Biochemist: The target is an ArsR/SmtB family transcription factor from Lactobacillales, with this sequence: MSQDNKLIDDDRLLQKVQKIFHILSNETRLRIILSLDEQEMNVRQLEEAVGLSQSAISHQLAILRECDLVNSEKIGKTRVYRLSDDHVRGMIDTLVIHSQEQDQQE

The starting minibinder is: MSAREARRRARLIVLFDPERNVYTITLIDKITGEKASVEITEEDAEHIEAAHERVMREARKKLLPEVAEAQEERVRRALEFIREMFRKRRQ

The two are predicted to dock like this:
Amino acid sequence: MSQDNKLIDDDRLLQKVQKIFHILSNETRLRIILSLDEQEMNVRQLEEAVGLSQSAISHQLAILRECDLVNSEKIGKTRVYRLSDDHVRGMIDTLVIHSQEQDQQE
Amino acid sequence: MSAREARRRARLIVLFDPERNVYTITLIDKITGEKASVEITEEDAEHIEAAHERVMREARKKLLPEVAEAQEERVRRALEFIREMFRKRRQ
Repeated sequence: MSQDNKLIDDDRLLQKVQKIFHILSNETRLRIILSLDEQEMNVRQLEEAVGLSQSAISHQLAILRECDLVNSEKIGKTRVYRLSDDHVRGMIDTLVIHSQEQDQQE
Repeated sequence: MSAREARRRARLIVLFDPERNVYTITLIDKITGEKASVEITEEDAEHIEAAHERVMREARKKLLPEVAEAQEERVRRALEFIREMFRKRRQ
């Protein structure tokens, strides 16, 4: 299997990655992501965890779903949200660990 | 299997049932489909260590030991979240 070409020359990939960082720079969306990193939950539980209205949370979830950072599944009569896959979870976990290590060093 | 892989092998789902006033913590092994599910009352949530032991006992019973043990910290944080949510509802 050949090695991939240089990542900096893949404009489509760079645009996708850049969009993800742009999406995550928003405080509300980041709080939603961090909450879902802890456990899967429905919109009402996210409202309580983040402290925003249902319409505000639903709007942010739509943005996160469009860029494939979160997914949902109907369980019983409710829709449960989660991080889309293990890669997304791994990225978030690594950022949290890195940030916590800097706090301990200082 | 690494601890990171064992932790990621299980889904952890927290849902609230307002009619029964309980939370349910459900752990699901993504490969085998085996699940452990425990109801947490408001009283349970005020006794984190006892609730944690009860959830972990069910997890060890239903899931592979390595997968169950890898969930210990996540379960503790889920119980703390549940306690916080119950406390917010009282205020």

Structural biologist: Every structure and effect here comes from computer prediction, with nothing measured in a lab.

Biochemist: The first step swaps in M85H and R89Y, on the binder's fourth helix. What happens?

Structural biologist: It scores far below the starting design. Binder M85 originally rests against target E48, while binder R89 forms a salt bridge to it. Neither replacement offers a dependable positive charge, which may be why the variant cannot be placed reliably. The starting design remains the template, the best so far, on which each step builds.

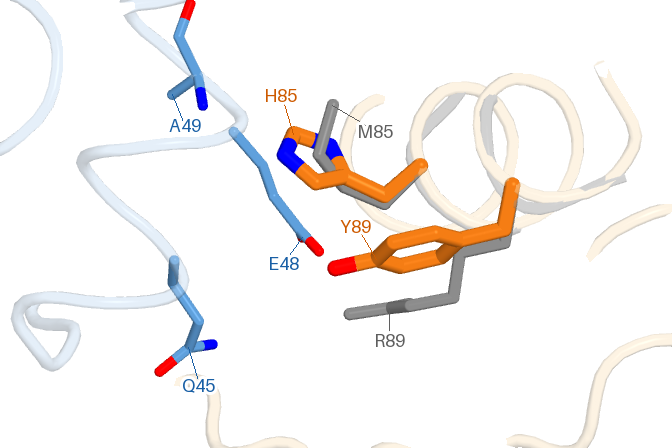
M85H and R89Y overlaid on the template's pose, with old side chains gray, new ones orange, and target Q45, E48 and A49 blue. The close-ups each come from a single predicted structure, whose polar contacts are dashed; only those that persist from model to model count as bonds in the text.

Biochemist: What about L12F in the first strand, with R77N in the fourth helix?

Structural biologist: Computed binding goes down sharply. In the template, L12 lies against target Q39 and pairs its backbone with that of target E40, while binder R77 forms a salt bridge to target E38. Asparagine loses the charge and phenylalanine may crowd the strand, but the new contacts are uncertain.

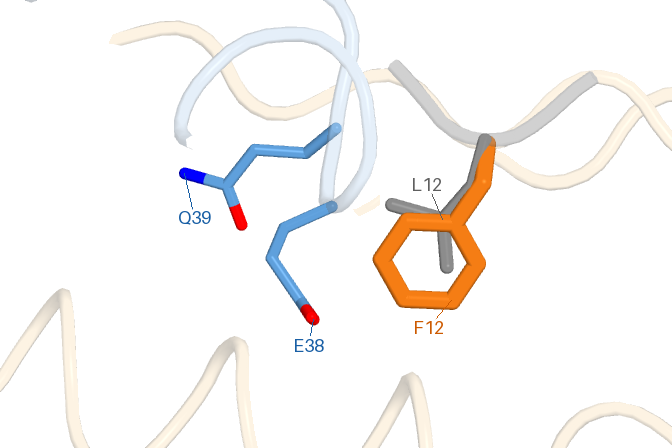
L12F beside target E38 and Q39.

Biochemist: And I13N, one position along the strand, with R77W?

Structural biologist: The predicted effect is strongly negative, with no trustworthy placement. Binder I13 normally leans on target E40. A polar asparagine probably packs less well there, and tryptophan cannot keep the salt bridge to target E38, so either swap could be responsible.

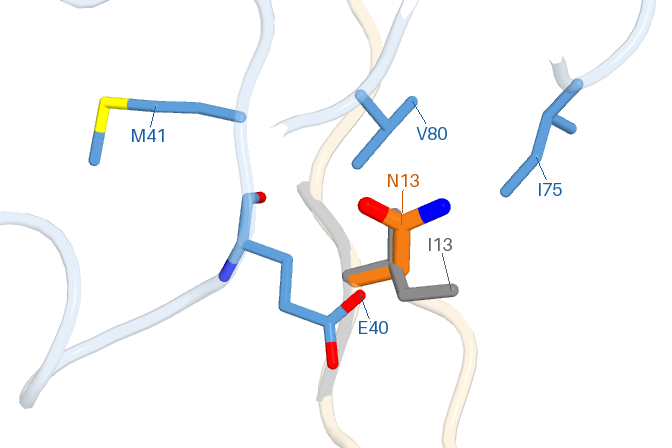
I13N overlaid on the template's pose, with target E40, M41, I75 and V80.

Biochemist: How do V14K in the strand and M85R in the helix fare?

Structural biologist: They score far below the template, leaving the binder's position unclear. Binder V14 nestles against target Q39 and makes backbone hydrogen bonds with target E40 and Q45. Valine favors a strand, so lysine might unsettle that pairing. Arginine could attract target E48, which binder M85 touches, but no net benefit appears.

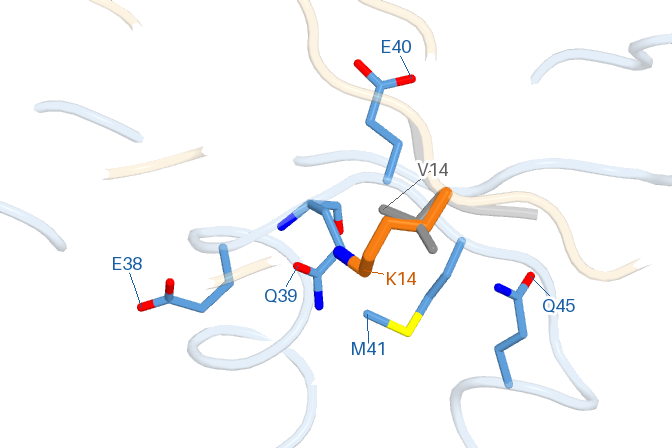
V14K overlaid on the template's pose, with target E38, Q39, E40, M41 and Q45.

Biochemist: What does R8L do, in the first helix?

Structural biologist: Computed binding is essentially unchanged, so the template stays. Binder R8 only grazes target D86, R89, G90 and D93, whereas leucine settles against target R89. That arginine also gains a hydrogen bond with the backbone of binder A10, but now lies near the positive binder K30. The gains and the repulsion may cancel.

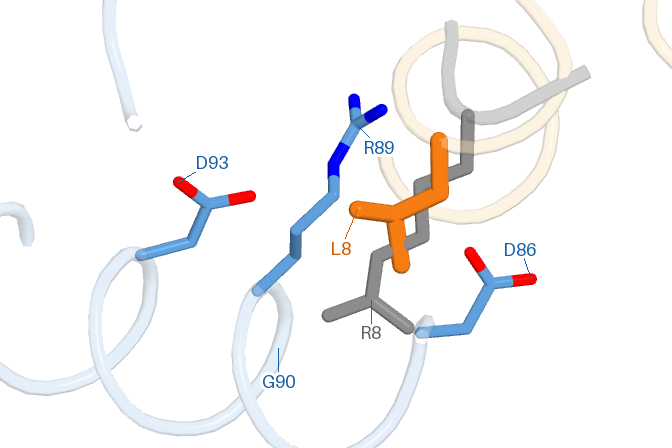
R8L beside target D86, R89, G90 and D93.

Biochemist: Next is K30L, in a binder loop, together with R77S.

Structural biologist: The predicted effect is large and negative. The template has salt bridges from K30 to target D86 and from R77 to target E38, and neutral replacements can make neither. That loss against an acidic surface plausibly explains why no clear complex emerges.

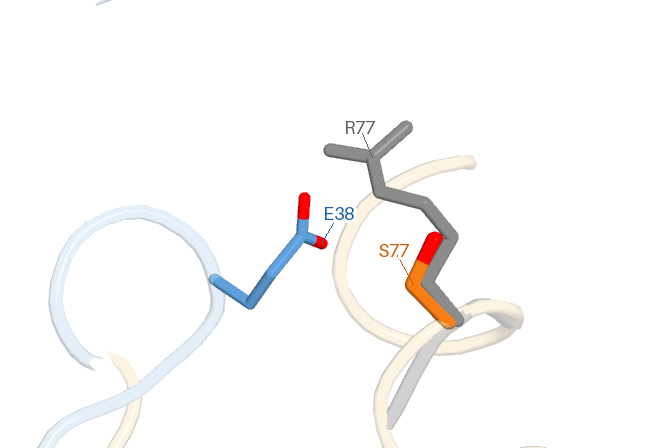
R77S overlaid on the template's pose, with target E38.

Biochemist: What about R74Y and R89D, both in the binder's fourth helix?

Structural biologist: Computed binding goes down steeply, and the new arrangement is uncertain. Binder R74 sits near target R89, so tyrosine might relieve a repulsion. However, aspartate turns the binder's salt-bridge partner for target E48 into a like charge, which could outweigh any relief.

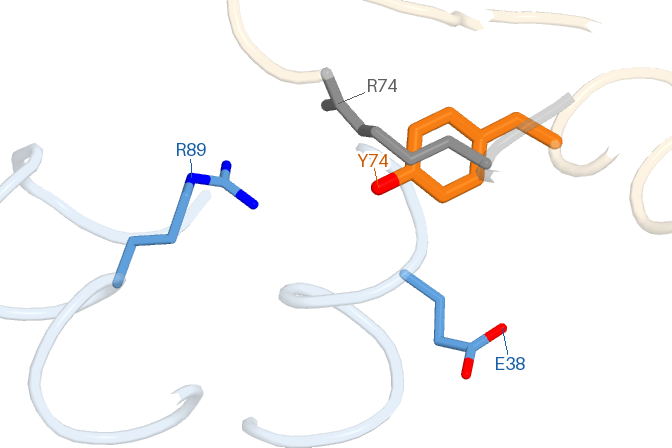
R74Y beside target E38 and R89.

Biochemist: Suppose the binder takes R8K and R89M.

Structural biologist: It scores far below the template and finds no reliable position. Lysine keeps the charge at binder position 8, where contact is light, but methionine cannot form the salt bridge to target E48. I suspect that loss, although the pair does not isolate it.

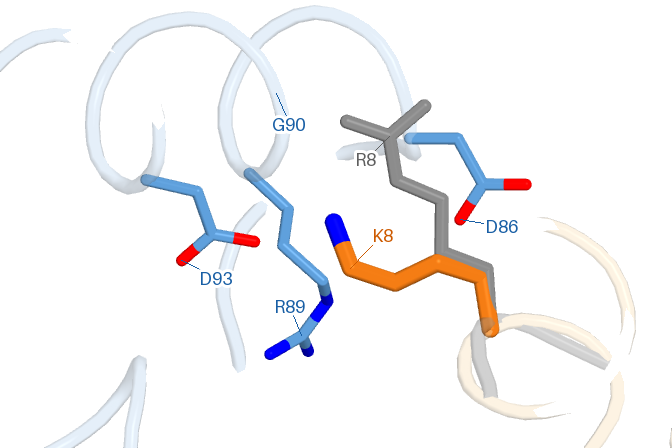
R8K overlaid on the template's pose, with target D86, R89, G90 and D93.

Biochemist: And P18Y, in a loop, with M85N?

Structural biologist: The predicted effect is heavily negative, with no dependable new contacts to inspect. Binder P18 makes no consistent target contact, but its rigidity may shape the loop after the first strand. Asparagine is shorter than methionine and might also lose the packing against target E48.

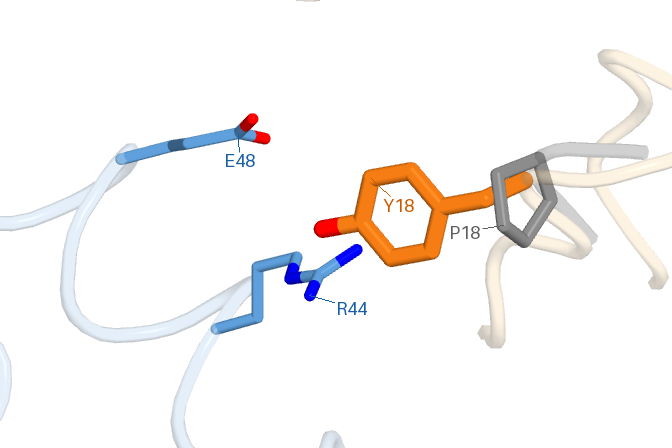
P18Y overlaid on the template's pose, with target R44 and E48.

Biochemist: What happens with Y23N alone, in the second strand?

Structural biologist: Computed binding goes down a long way, and the placement becomes unreliable. Binder Y23 merely brushes target Q45 and E48, so its contacts don't explain this. Perhaps the ring supports the binder's own fold.

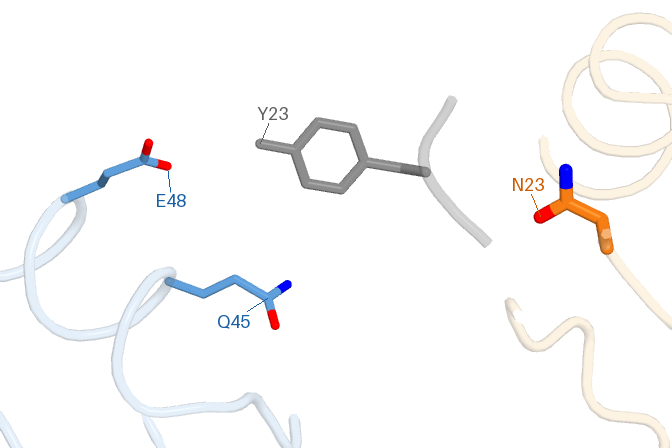
Y23N overlaid on the template's pose, with target Q45 and E48.

Biochemist: How about R4L in the first helix and R57E in the third?

Structural biologist: This scores above the template, so both swaps carry forward. Binder R4 skims target G90 and T94, while leucine has no steady contact, and position 57 has none before or after. The contacts offer no explanation. A less positive binder or steadier helices might matter, but neither swap can take the credit alone.

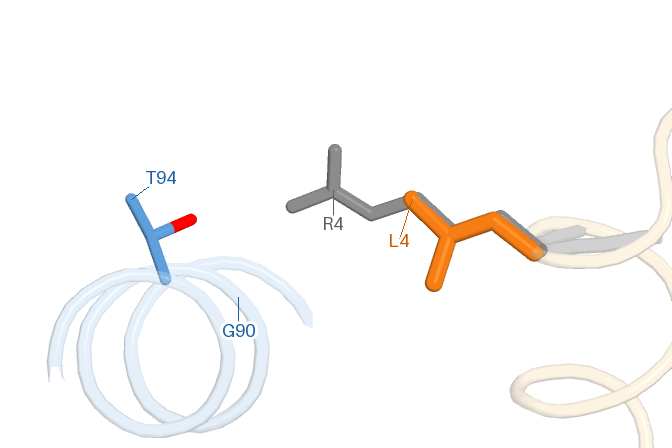
R4L with target G90 and T94.

Biochemist: On that new template, what does F81W do in the fourth helix?

Structural biologist: It scores about level and is not kept. Binder F81 lies against target Q39 and A49, while tryptophan lies against target Q45 and A49. Binder K88 also loses its hydrogen bond to the backbone of target E48. The larger ring seems to fit, trading contacts without a net gain.

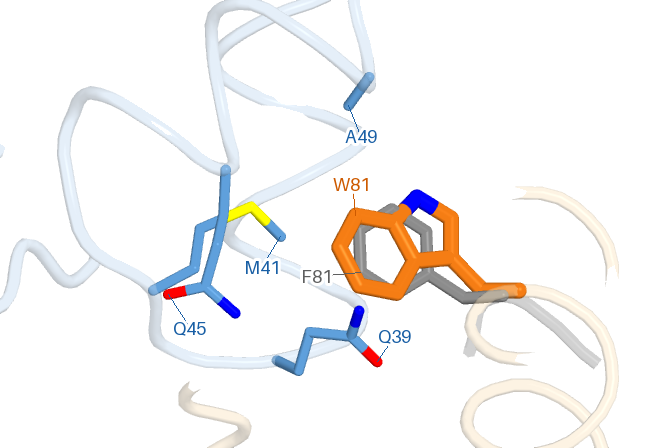
F81W among target Q39, M41, Q45 and A49.

Biochemist: What about R7Y in the first helix, with R11H in the first strand?

Structural biologist: Computed binding goes down greatly, and no convincing complex remains. In the template, R7 forms a salt bridge with target D93, and R11 with target E40 and E73, despite the nearby positive target R82. Tyrosine and a mostly neutral histidine probably cannot replace those attractions.

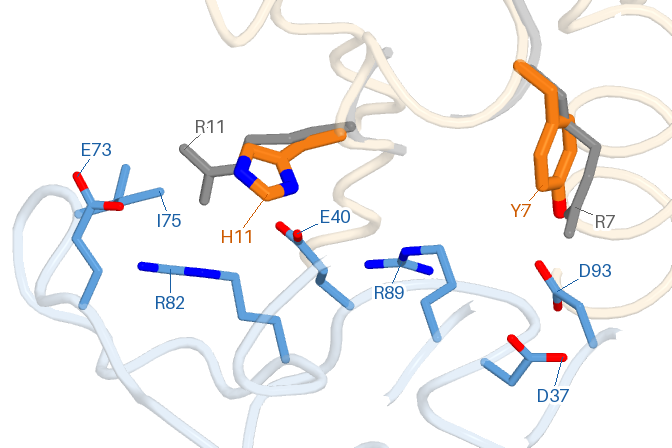
R11H and R7Y with target residues including E40, E73, R82 and D93.

Biochemist: And R8Y, in the first helix?

Structural biologist: The predicted effect is strongly positive, and this becomes the template. Where arginine only grazes the surface, tyrosine packs against target D86, R89 and G90 and hydrogen bonds to target D93. Glycine has no side chain, so it likely leaves room for a flat ring on the target helix. Leucine offers neither ring nor hydroxyl, which may explain its neutral result earlier.

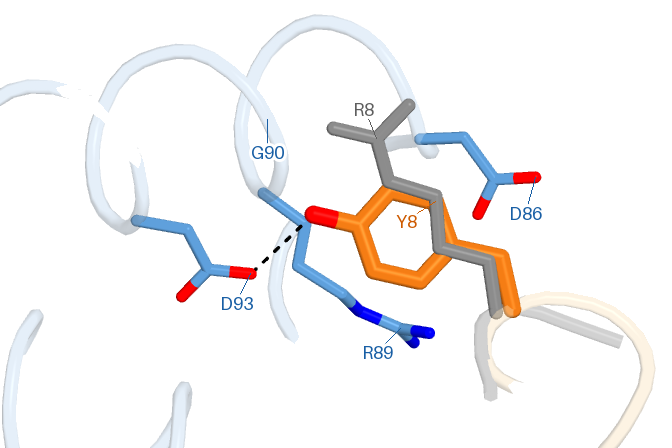
R8Y beside target D86, R89, G90 and D93.

Biochemist: What comes of F81N and R89S, in the binder's fourth helix?

Structural biologist: They score far below the new template, with the binder's position unresolved. In this template F81 covers target Q39, M41 and A49, a partly nonpolar patch that a small, polar asparagine probably suits poorly. Serine also gives up the salt bridge to target E48.

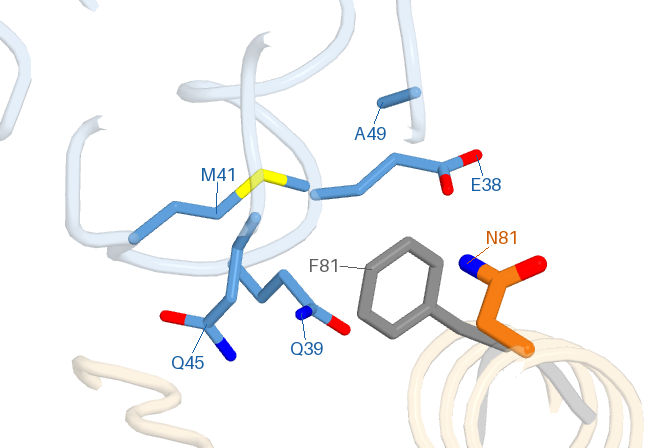
F81N with target E38, Q39, M41, Q45 and A49.

Biochemist: What if V14K is paired with R77Y?

Structural biologist: Computed binding goes down sharply, without a credible placement. Lysine may disturb the strand where valine meets target Q39, E40 and Q45, and tyrosine removes the charge facing target E38. Both steps containing V14K fare poorly, though neither tests it alone.

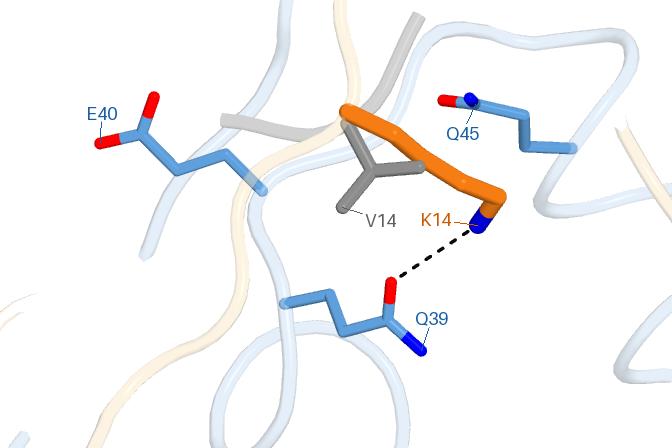
V14K beside target Q39, E40 and Q45.

Biochemist: How do L15I and F16Q behave, side by side in the first strand?

Structural biologist: The predicted effect is strongly negative, although the binder still has a defined position. Binder L15 packs against target N42, T78 and V80, and isoleucine keeps only the latter two. Binder F16 brushes target Q45, and glutamine is similarly loose by target R44 and Q45. Isoleucine's earlier branching may fit less well, or the lost ring may have supported the fold.

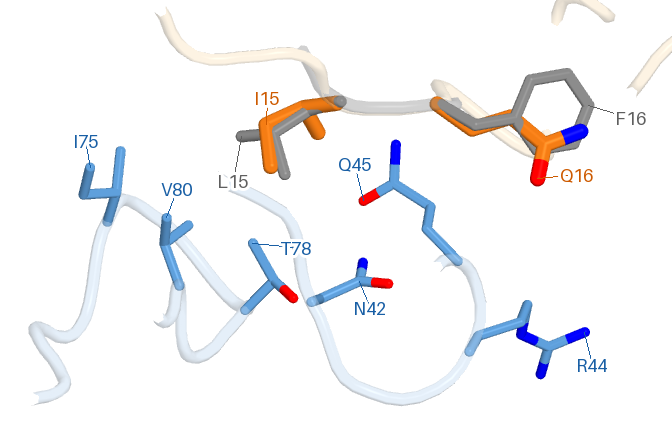
L15I and F16Q with target N42, R44, Q45, I75, T78 and V80.

Biochemist: And I13H with Y23H, in the first and second strands?

Structural biologist: That scores far below the template, and the new contacts cannot be trusted. Histidine may be too polar to replace binder I13 against target E40. Binder Y23 has only glancing contact with target Q45 and E48, but Y23N already suggests that the position is sensitive.

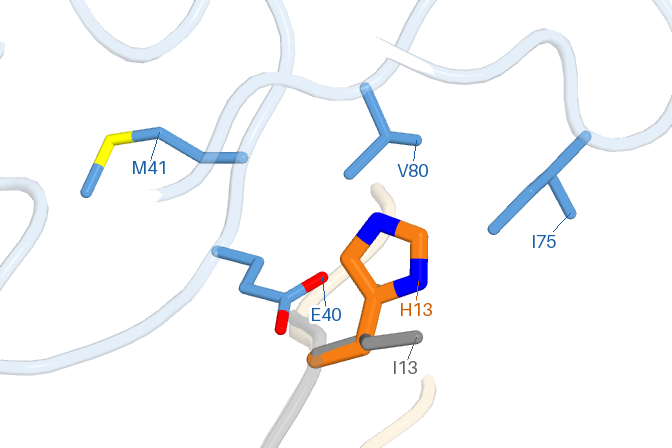
I13H overlaid on the template's pose, with target E40, M41, I75 and V80.

Biochemist: Which design is best overall?

Structural biologist: The one carrying R4L, R8Y and R57E, which scores far above the start and has a confidently predicted interface. Its sequence is: MSALEARYRARLIVLFDPERNVYTITLIDKITGEKASVEITEEDAEHIEAAHERVMEEARKKLLPEVAEAQEERVRRALEFIREMFRKRRQ

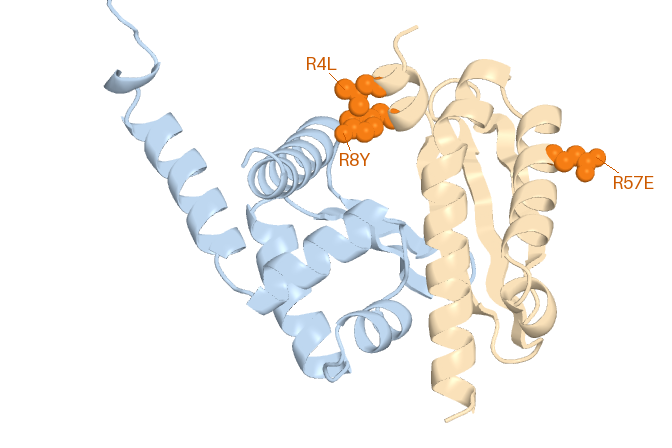
The whole final complex, with the target pale blue, the binder pale orange, and the side chains changed by R4L, R8Y and R57E as orange spheres.

Biochemist: So what does this target want from a binder?

Structural biologist: The predictions favor a strand whose backbone pairs with target E40 through binder L12 and V14, with nonpolar side chains at positions 12 to 15. Around it they favor positive residues facing the target's acids: binder R11 to target E40 and E73, K30 to target D86, R77 to target E38, and binder R89 to target E48, which binder M85 and K88 also contact.

They also favor an aromatic ring at binder position 81, over target A49, and above all a tyrosine at position 8, lying over target G90 and hydrogen bonding to target D93. The starting salt bridge from binder R7 to that aspartate is absent from the final interface.

The predictions argue against removing the retained charge pairs, putting polar residues into the strand's nonpolar stretch, or replacing binder Y23, however little it touches the target. Only the warning about Y23 rests on a single swap; the others are inferred from pairs.